User: The target is chloroplastic FAD synthetase 1 (RIBF1) from Arabidopsis thaliana: AEGLSPVAGGIVALGKFDALHIGHRELAIQAARIGTPYLLSFVGLAEVLGWKPRAPIVAKCDRKRVLSSWASYCGNIAPVEFEIEFASVRHLNPQQFVEKLSRELRVCGVVAGENYRFGYRASGDASELVRLCKDFGISAYIINSVMDKNQVSVNTEEEDSKSKERGQVSSTRVRHALAAGDVRYVTELLGRPHRVISRTRTQDLTSKRGRISLQTSSLLNLPPGNGVYKACSLIVGDKHPISCKVIVDTSNLYIETEEERFHNSDESQEFQLLGIEFG

The starting binder is a nanobody: ELQLVESGGGLVQAGGSLTVSCAASGRTFSDYAMGWSRQAPGKERELVAGITSGGSTYYADTVKGRFTISRDNAKNTLYLQMNSLKPEDTAMYYCAAKPSYWYGDLSDDYDYWGQGTQVTVSG

Modelled complex:
């Protein structure tokens, strides 16, 4: 009986927005062409299902920055993420979920990818979403999958198939590219450099001579695989990125820079968020 | 942790039929979306079919109408019925799984793989 939800009258993109990659961005762009764009996310899944949590691709604290950067693609309106507790929808079948979107959340429309599945045991598909939305009086727009840049031009005089480059942009592909250390490919899939966030003790930012040593356990999201990354940027507190080299190994992440002084002279015993951009 | 073992491959004549199956163990089968991928000699692996715990299916265009994916959650078994087989269907067929209980993209890459079963279509 709450008459207005935070997404009332909006156009909600449906999906699993763990990476905020260019395919997710396309859903937001299309929502913005129709109305006020939102991303609908579920929280608490691993806890409810008893799964081991995976490191997120985008740190929770960094998600708003990423979405704000999409404003230029979305008619100067950054999409807003709306979170639903998974426990509250866990047992809903596809019809019950669309009813919730229409009657409780009061959305005007939805945008989803062509291979989207939803509802209890993932029993609903995109065509059912369209049908149910019509039944409940909300618009539904199905968006073609975004392919990565490996797609070959159709005018190539190649007799064999284009099979070697076919692939949907996906969060799984992002994770595989990160694990391989292919940060350039990750940048292409995400449409931005990958940013890793560390919750770092202030005292650790003042350790010797322009080298910071972090444990990988302090990272809030997934780093790239073991390797040396020479063209990185360090973001400490404010917006002055510092060029650096980053060395990733199994247990530690080492940041090397020519600057000896880091902004961290906070008298309190406080943690700081440290951003590391690869790429 | 999740273990997948395929069986049922073999030699079949063009136009014929064959069913391959995949036994899953080690984790709750019904928490996973399941799929079949294939890899022909000299080619990259291709996802040909997928199925959610609730029975929603995906098929690659190359097999649509000829292949049927199904699952038996009580027996922890995944099936692929292949009809109207063509020589180009010759491949190693792999069972695949990914965690996907409530929502997701069924055509995305999968996390767990079996060792494969060979299907050869002569003809």
């Amino acid at each position: 009986a709450e008459g207005l939800s935070p997404v009332a009258g909006g156009i909600v993109a449906l999906g699993k927005f763990d990476a905020l990659h260019i395919g997710h961005r396309e859903l937001a762009i299309q929502a913005a062409r129709i109305g006020t764009p939102y991303l609908l996310s579920f929280v608490g899944l691993a806890e409810v299902l008893g799964w081991k949590p995976r490191a997120p691709i985008v740190a929770k604290c960094d998600r708003k920055r990423v979405l704000s950067s999409w404003a230029s693609y979305c008619g100067n309106i950054a999409p807003v993420e709306f979170e639903i507790e998974f426990a509250s929808v866990r047992h809903l079948n596809p019809q019950q979920f669309v009813e919730k979107l229409s009657r409780e959340l009061r959305v005007c429309g939805v945008v989803a990818g062509e291979n989207y599945r939803f509802g209890y045991r993932a029993s609903g598909d995109a065509s059912e979403l369209v049908r149910l939305c019509k039944d409940f009086g909300i618009s539904a727009y199905i968006i073609n999958s975004v392919m990565d840049k490996n797609q070959v031009s159709v005018n190539t005089e190649e007799e064999d198939s284009k099979s070697k480059e076919r692939g949907q942009v996906s969060s799984t592909r992002v994770r595989h590219a990160l694990a391989a250390g292919d940060v350039r490919y990750v940048t292409e899939l995400l449409g931005r450099p990958h940013r890793v966030i560390s919750r770092t003790r202030t005292q650790d930012l003042t350790s010797k001579r322009g080298r910071i040593s972090l444990q990988t356990s302090s990272l809030l999201n997934l780093p790239p695989g073991n390797g040396v990354y020479k063209a990185c940027s360090l973001i400490v507190g404010d917006k002055h990125p510092i060029s650096c080299k980053v060395i990733v190994d199994t247990s530690n992440l080492y940041i090397e820079t020519e600057e000896e002084r880091f902004h961290n002279s906070d008298e309190s015993q406080e943690f700081q968020l440290l951003g590391i951009e690869f790429g | 942790e999740l273990q997948l073992v395929e069986s049922g491959g073999g030699l079949v004549q063009a136009g014929g039929s064959l069913t391959v199956s995949c036994a899953a163990s080690g984790r709750t089968f019904s928490d996973y979306a399941m799929g079949w991928s294939r890899q022909a000699p000299g080619k990259e692996r291709e996802l040909v079919a997928g199925i959610t715990s609730g029975g929603s299916t995906y098929y690659a265009d190359t097999v649509k109408g000829r292949f049927t994916i199904s699952r038996d959650n009580a027996k922890n078994t995944l099936y692929l019925q292949m009809n109207s087989l063509k020589p180009e269907d010759t491949a190693m067929y792999y069972c695949a799984a990914k965690p996907s209980y409530w929502y997701g993209d069924l055509s995305d890459d999968y996390d767990y793989w079996g060792q494969g079963t060979q299907v050869t279509v002569s003809g």

Where does it sit?

Model: Its CDR2 and CDR3 loops lie against the target's Asn115–Ala122 loop. Binder Trp102 nestles among target Phe42, Phe86 and Phe97, with binder Tyr103 alongside. Numbering is sequential along each chain, not by an antibody scheme. All structures and effects here come from computed predictions, not measurements.

User: What's the likely effect of Tyr103→His?

Model: Likely a loss in binding. The smaller, more polar ring keeps target Lys16, Phe42 and Leu45 and reaches Tyr116, but loses Gly15 and Phe118. It probably fills this largely nonpolar pocket less well. The starting design remains the incumbent, the best so far.

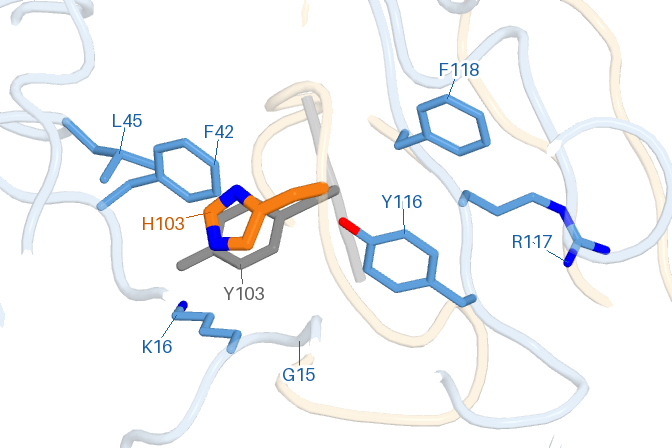
Tyr103→His near target Lys16, Phe42 and Phe118, with the old side chain gray, the new one orange and target residues blue. In every panel, a dashed line is a polar contact in that particular model; some don't hold up in repeat predictions, and the text doesn't count them.

User: Does Tyr103→Gly/Gly104→Phe give the target a stronger partner?

Model: No, an equivalent one is predicted, so the incumbent stays. Binder 103 gives up its pocket for a backbone hydrogen bond to target Arg117, while the new phenylalanine rests against target Arg117 and Ala122. These changes may roughly cancel.

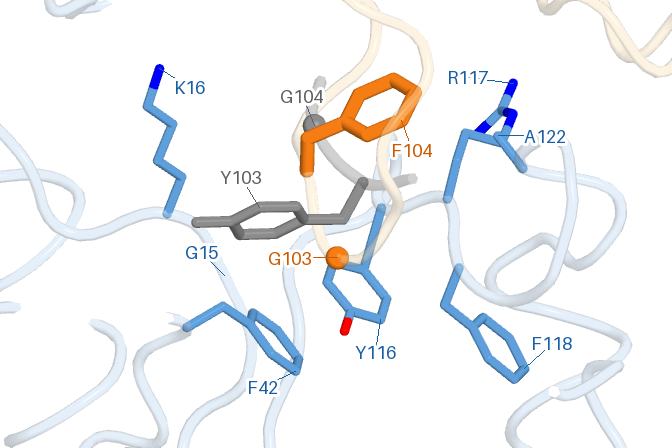
Tyr103→Gly/Gly104→Phe near target Phe42, Arg117 and Ala122.

User: Does Asp31→Tyr damage the interface?

Model: No, binding likely holds. In CDR1, the aspartate only grazes target Trp51, whereas tyrosine lies against it. The added contact brings no clear advantage, and the swap is set aside.

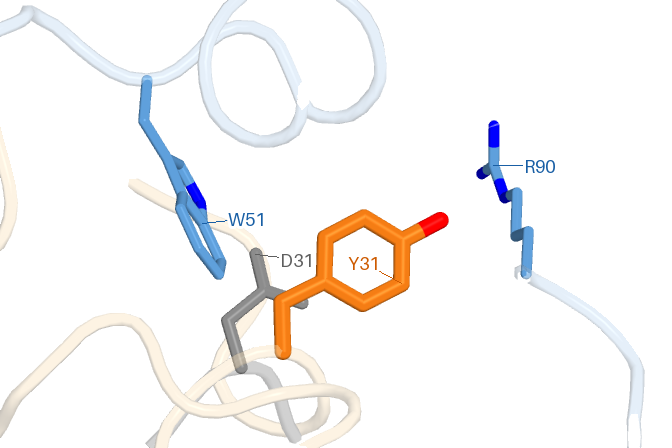
Asp31→Tyr near target Trp51 and Arg90.

User: What should I expect from Asp31→Tyr/Asp108→Glu?

Model: Likely a gain in binding, making this the incumbent. Binder Tyr31 meets target Leu49 and Trp51, and Glu108 in CDR3 touches target Ser170, as aspartate does. Binder Asp111 also gains a hydrogen bond to target Thr172. Since the tyrosine alone changes little, the longer acid seems to matter, by itself or in combination.

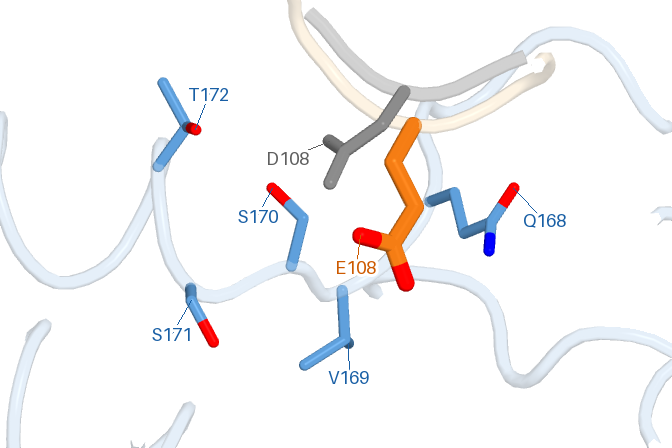
Asp108→Glu near target Gln168, Ser170 and Thr172.

User: Does Gly104→Phe make a stronger partner than this incumbent?

Model: No, a far weaker one is predicted, and it is dropped. The glycine's backbone bonds to target Arg117, but with phenylalanine the binder cannot be placed reliably. One possibility is that the new ring cannot be accommodated while binder Tyr103 remains next door.

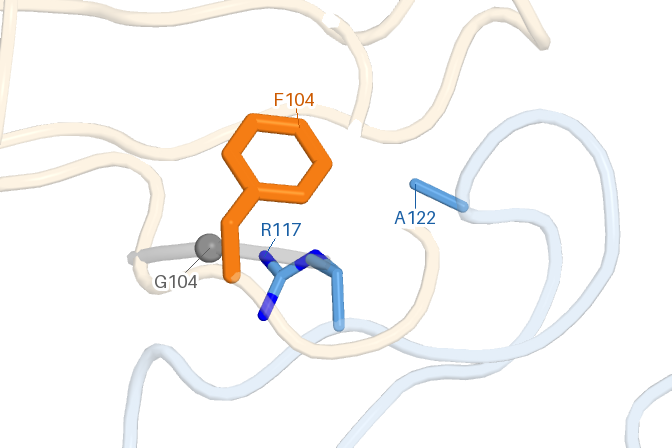
Gly104→Phe with target Arg117 and Ala122.

User: Would Ser30→Asp/Tyr103→Gly harm the interface?

Model: Yes, binding likely suffers, so the incumbent stands. Binder 30 makes no lasting contact either way. Glycine at 103 merely brushes target Arg117, Phe118 and Ala122. Losing the tyrosine's packing is the plausible cause, though the two swaps aren't separated.

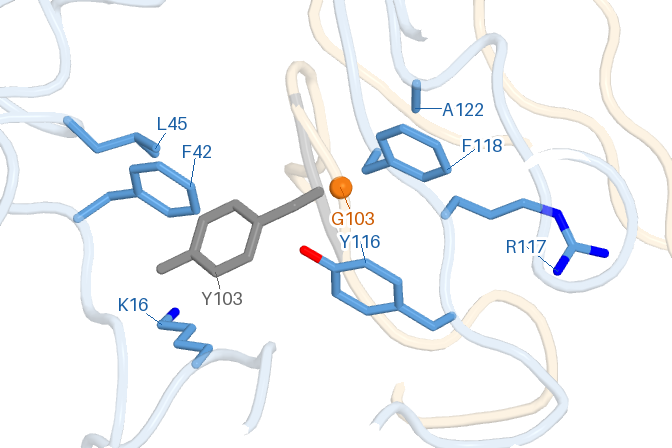
Tyr103→Gly near target Lys16, Phe42 and Phe118.

User: What's the likely effect of Ser30→Asp/Tyr110→Phe?

Model: Likely no real change, and neither is adopted. The aspartate just reaches target Arg121, and the ring at binder 110 stays on the fringe, skimming target Thr172 and now His176.

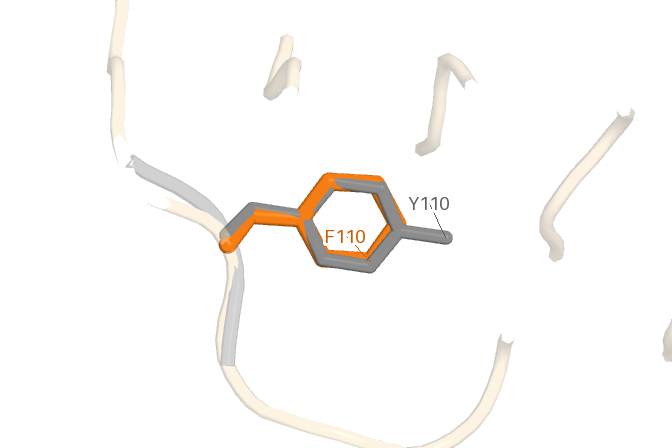
Tyr110→Phe, with no target residue close enough to draw.

User: Could you check whether Pro99→Tyr makes a stronger partner?

Model: It makes an equivalent one in the prediction, so proline stays. Both CDR3 residues contact target Trp51, and tyrosine adds packing against target Leu49 and a hydrogen bond to its backbone. However, binder Tyr31 loses target Trp51 and binder Tyr103 loses target Leu45, perhaps offsetting that.

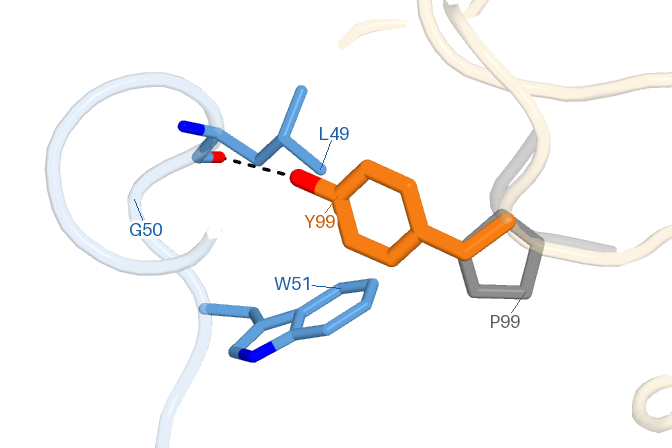
Pro99→Tyr near target Leu49, Gly50 and Trp51.

User: Does Tyr103→Gly/Gly104→Phe damage the present incumbent's interface?

Model: No, it likely benefits binding, and both swaps carry forward. Binder 103 again trades its pocket for a backbone bond to target Arg117, and the phenylalanine covers target Arg117 and Ala122. Binder Trp102 loses two hydrogen bonds but adds contact with target Leu92 and Tyr120.

Phenylalanine alone fares badly, so glycine may supply the room or flexibility it needs. The pair is neutral in the starting design, which suggests that its value also depends on binder Tyr31, Glu108 or both.

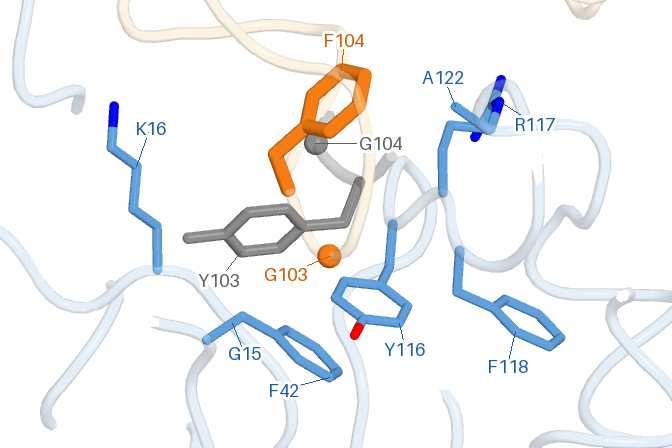
Tyr103→Gly/Gly104→Phe near target Arg117, Phe118 and Ala122.

User: What comes of Arg27→Trp/Tyr31→Leu/Gly54→Tyr/Pro99→Phe/Gly103→Ile?

Model: Likely a large loss in binding, and the design is discarded. In the incumbent, binder 27, 31 and 99 engage target Leu49–Trp51, while the glycines at 54 and 103 make backbone bonds to target Arg121 and Arg117, respectively. The new design has no trustworthy placement to compare. Bulk replacing those glycines may disturb the loops, but no single swap can be blamed.

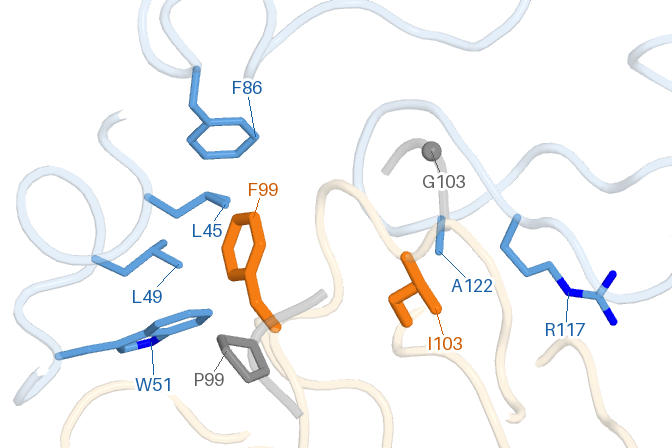
Gly103→Ile/Pro99→Phe, with the old binder overlaid on the new pose, beside target Leu49, Trp51 and Arg117.

User: Is Arg27→Phe/Ser30→Asp/Gly50→Ala/Ser100→Asn/Tyr110→Phe a stronger partner than the incumbent?

Model: Yes, it is predicted to be stronger, and it takes over. Binder Asp30 now forms a salt bridge with target Arg121, and binder 100 goes from grazing target Trp51 to hydrogen bonding with target Lys16. Binder 27 loses its bond to the backbone of target Gly50, while the binder's own Ala50 and Phe110 make little or no contact. The new polar pairings may help, but credit belongs to the group.

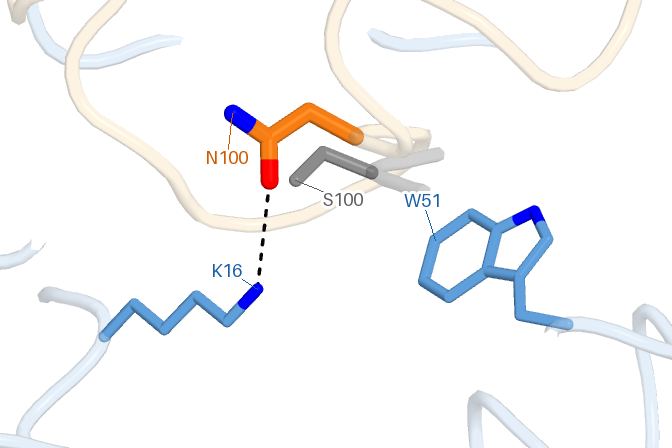
Ser100→Asn near target Lys16 and Trp51.

User: Can you tell me whether Gly35→Ser/Lys98→Gln/Asn100→Ser/Leu106→Ile hurts the interface?

Model: It likely benefits binding slightly, and becomes the incumbent. Binder Ile106 keeps leucine's backbone bond to target Asn115 and its packing against target Arg117, and binder 35 has no stable contact before or after. The swaps at 98 and 100 give up hydrogen bonds to target Thr172 and Lys16, so the contacts don't explain the small gain.

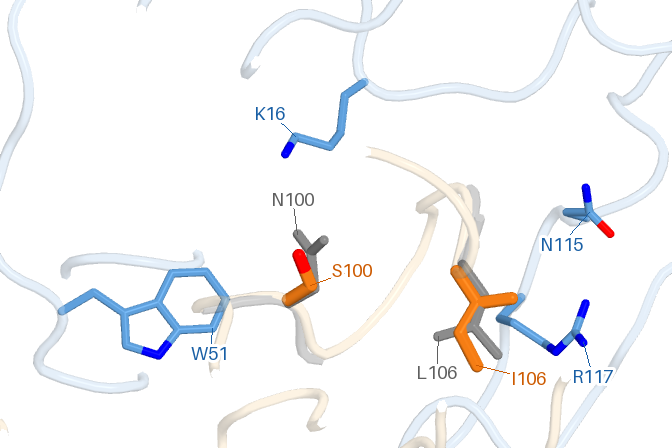
Leu106→Ile/Asn100→Ser near target Lys16, Trp51, Asn115 and Arg117.

User: What is Tyr58→Leu likely to do?

Model: Likely nothing much, so tyrosine stays. Either CDR2 side chain leans on target Asn115, suggesting that this contact doesn't require an aromatic ring.

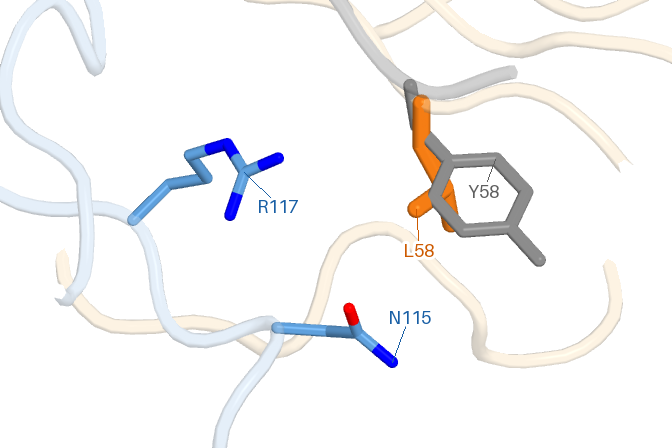
Tyr58→Leu near target Asn115 and Arg117.

User: Does Ser53→Tyr give the target a stronger partner?

Model: No, a weaker one is expected, and serine is kept. This CDR2 serine hydrogen bonds with target Arg121 through both its backbone and its hydroxyl. Tyrosine replaces those bonds with packing, probably because its hydroxyl sits too far out to serve the same role.

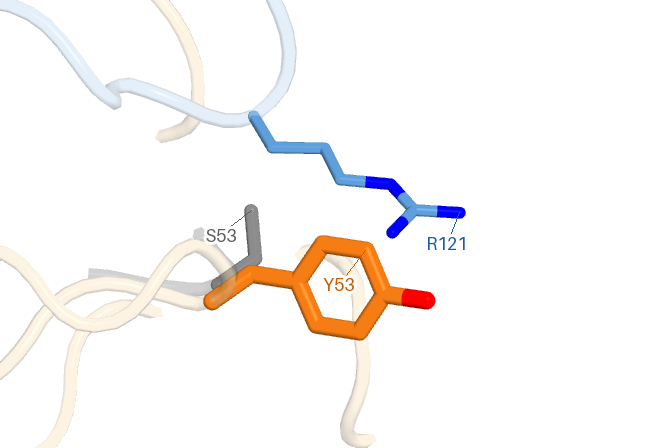
Ser53→Tyr beside target Arg121.

User: Would Thr28→Asp/Gln98→Lys damage the interface?

Model: No, binding likely holds, and the incumbent is unchanged. Binder 28 has no consistent contact in either form. At binder 98, glutamine only skims target Arg54 and Thr172, and lysine finds no steady partner.

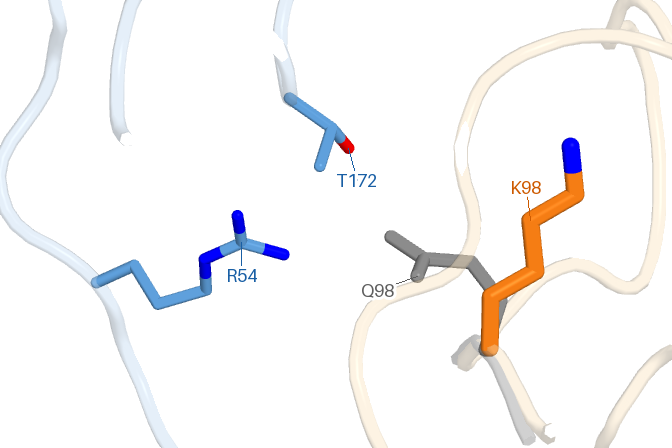
Gln98→Lys with target Arg54 and Thr172.

User: Which design is best overall?

Model: The one completed by Gly35→Ser/Lys98→Gln/Asn100→Ser/Leu106→Ile. Its interface is confidently modelled, and it is predicted to bind far better than the start.

Its sequence is: ELQLVESGGGLVQAGGSLTVSCAASGFTFDYYAMSWSRQAPGKERELVAAITSGGSTYYADTVKGRFTISRDNAKNTLYLQMNSLKPEDTAMYYCAAQPSYWGFDISEDFDYWGQGTQVTVSG

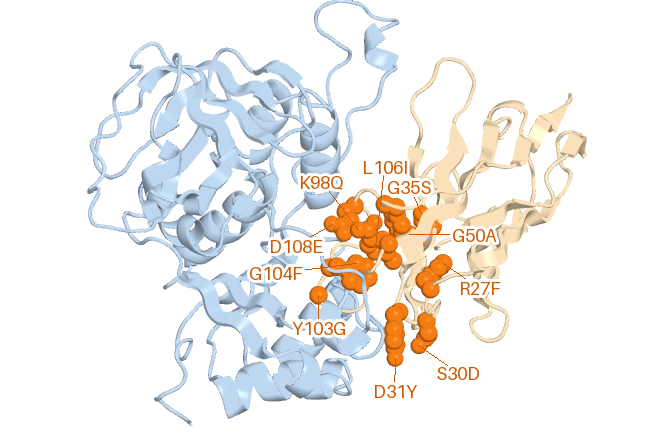
The whole final complex, with the target pale blue, the binder pale orange and side chains that differ from the start as orange spheres.

User: What does this target want from a binder?

Model: The predictions favor a CDR3 that follows the target's Asn115–Ala122 loop through backbone hydrogen bonds. Binder Trp102 fills the hydrophobic pocket around target Phe42, Phe86 and Phe97, and binder Tyr101 covers target Leu49 and Trp51, though neither is varied here. Glycine at 103 with phenylalanine at 104 is favored once binder Tyr31 and Glu108 are present, with leucine or isoleucine at 106 against target Arg117.

Near target Arg121, they favor a small hydrogen-bonding serine at binder 53. An acid at binder 30 also suits that arginine, although its benefit isn't isolated. Binder 58 tolerates leucine, and 99 tolerates tyrosine.

They argue against histidine at 103, removing that position's ring without adding one at 104, and rings at both together. Tyrosine at 53 is also disfavored, as is, more tentatively, bulk in place of the binder's glycines at 54 and 103.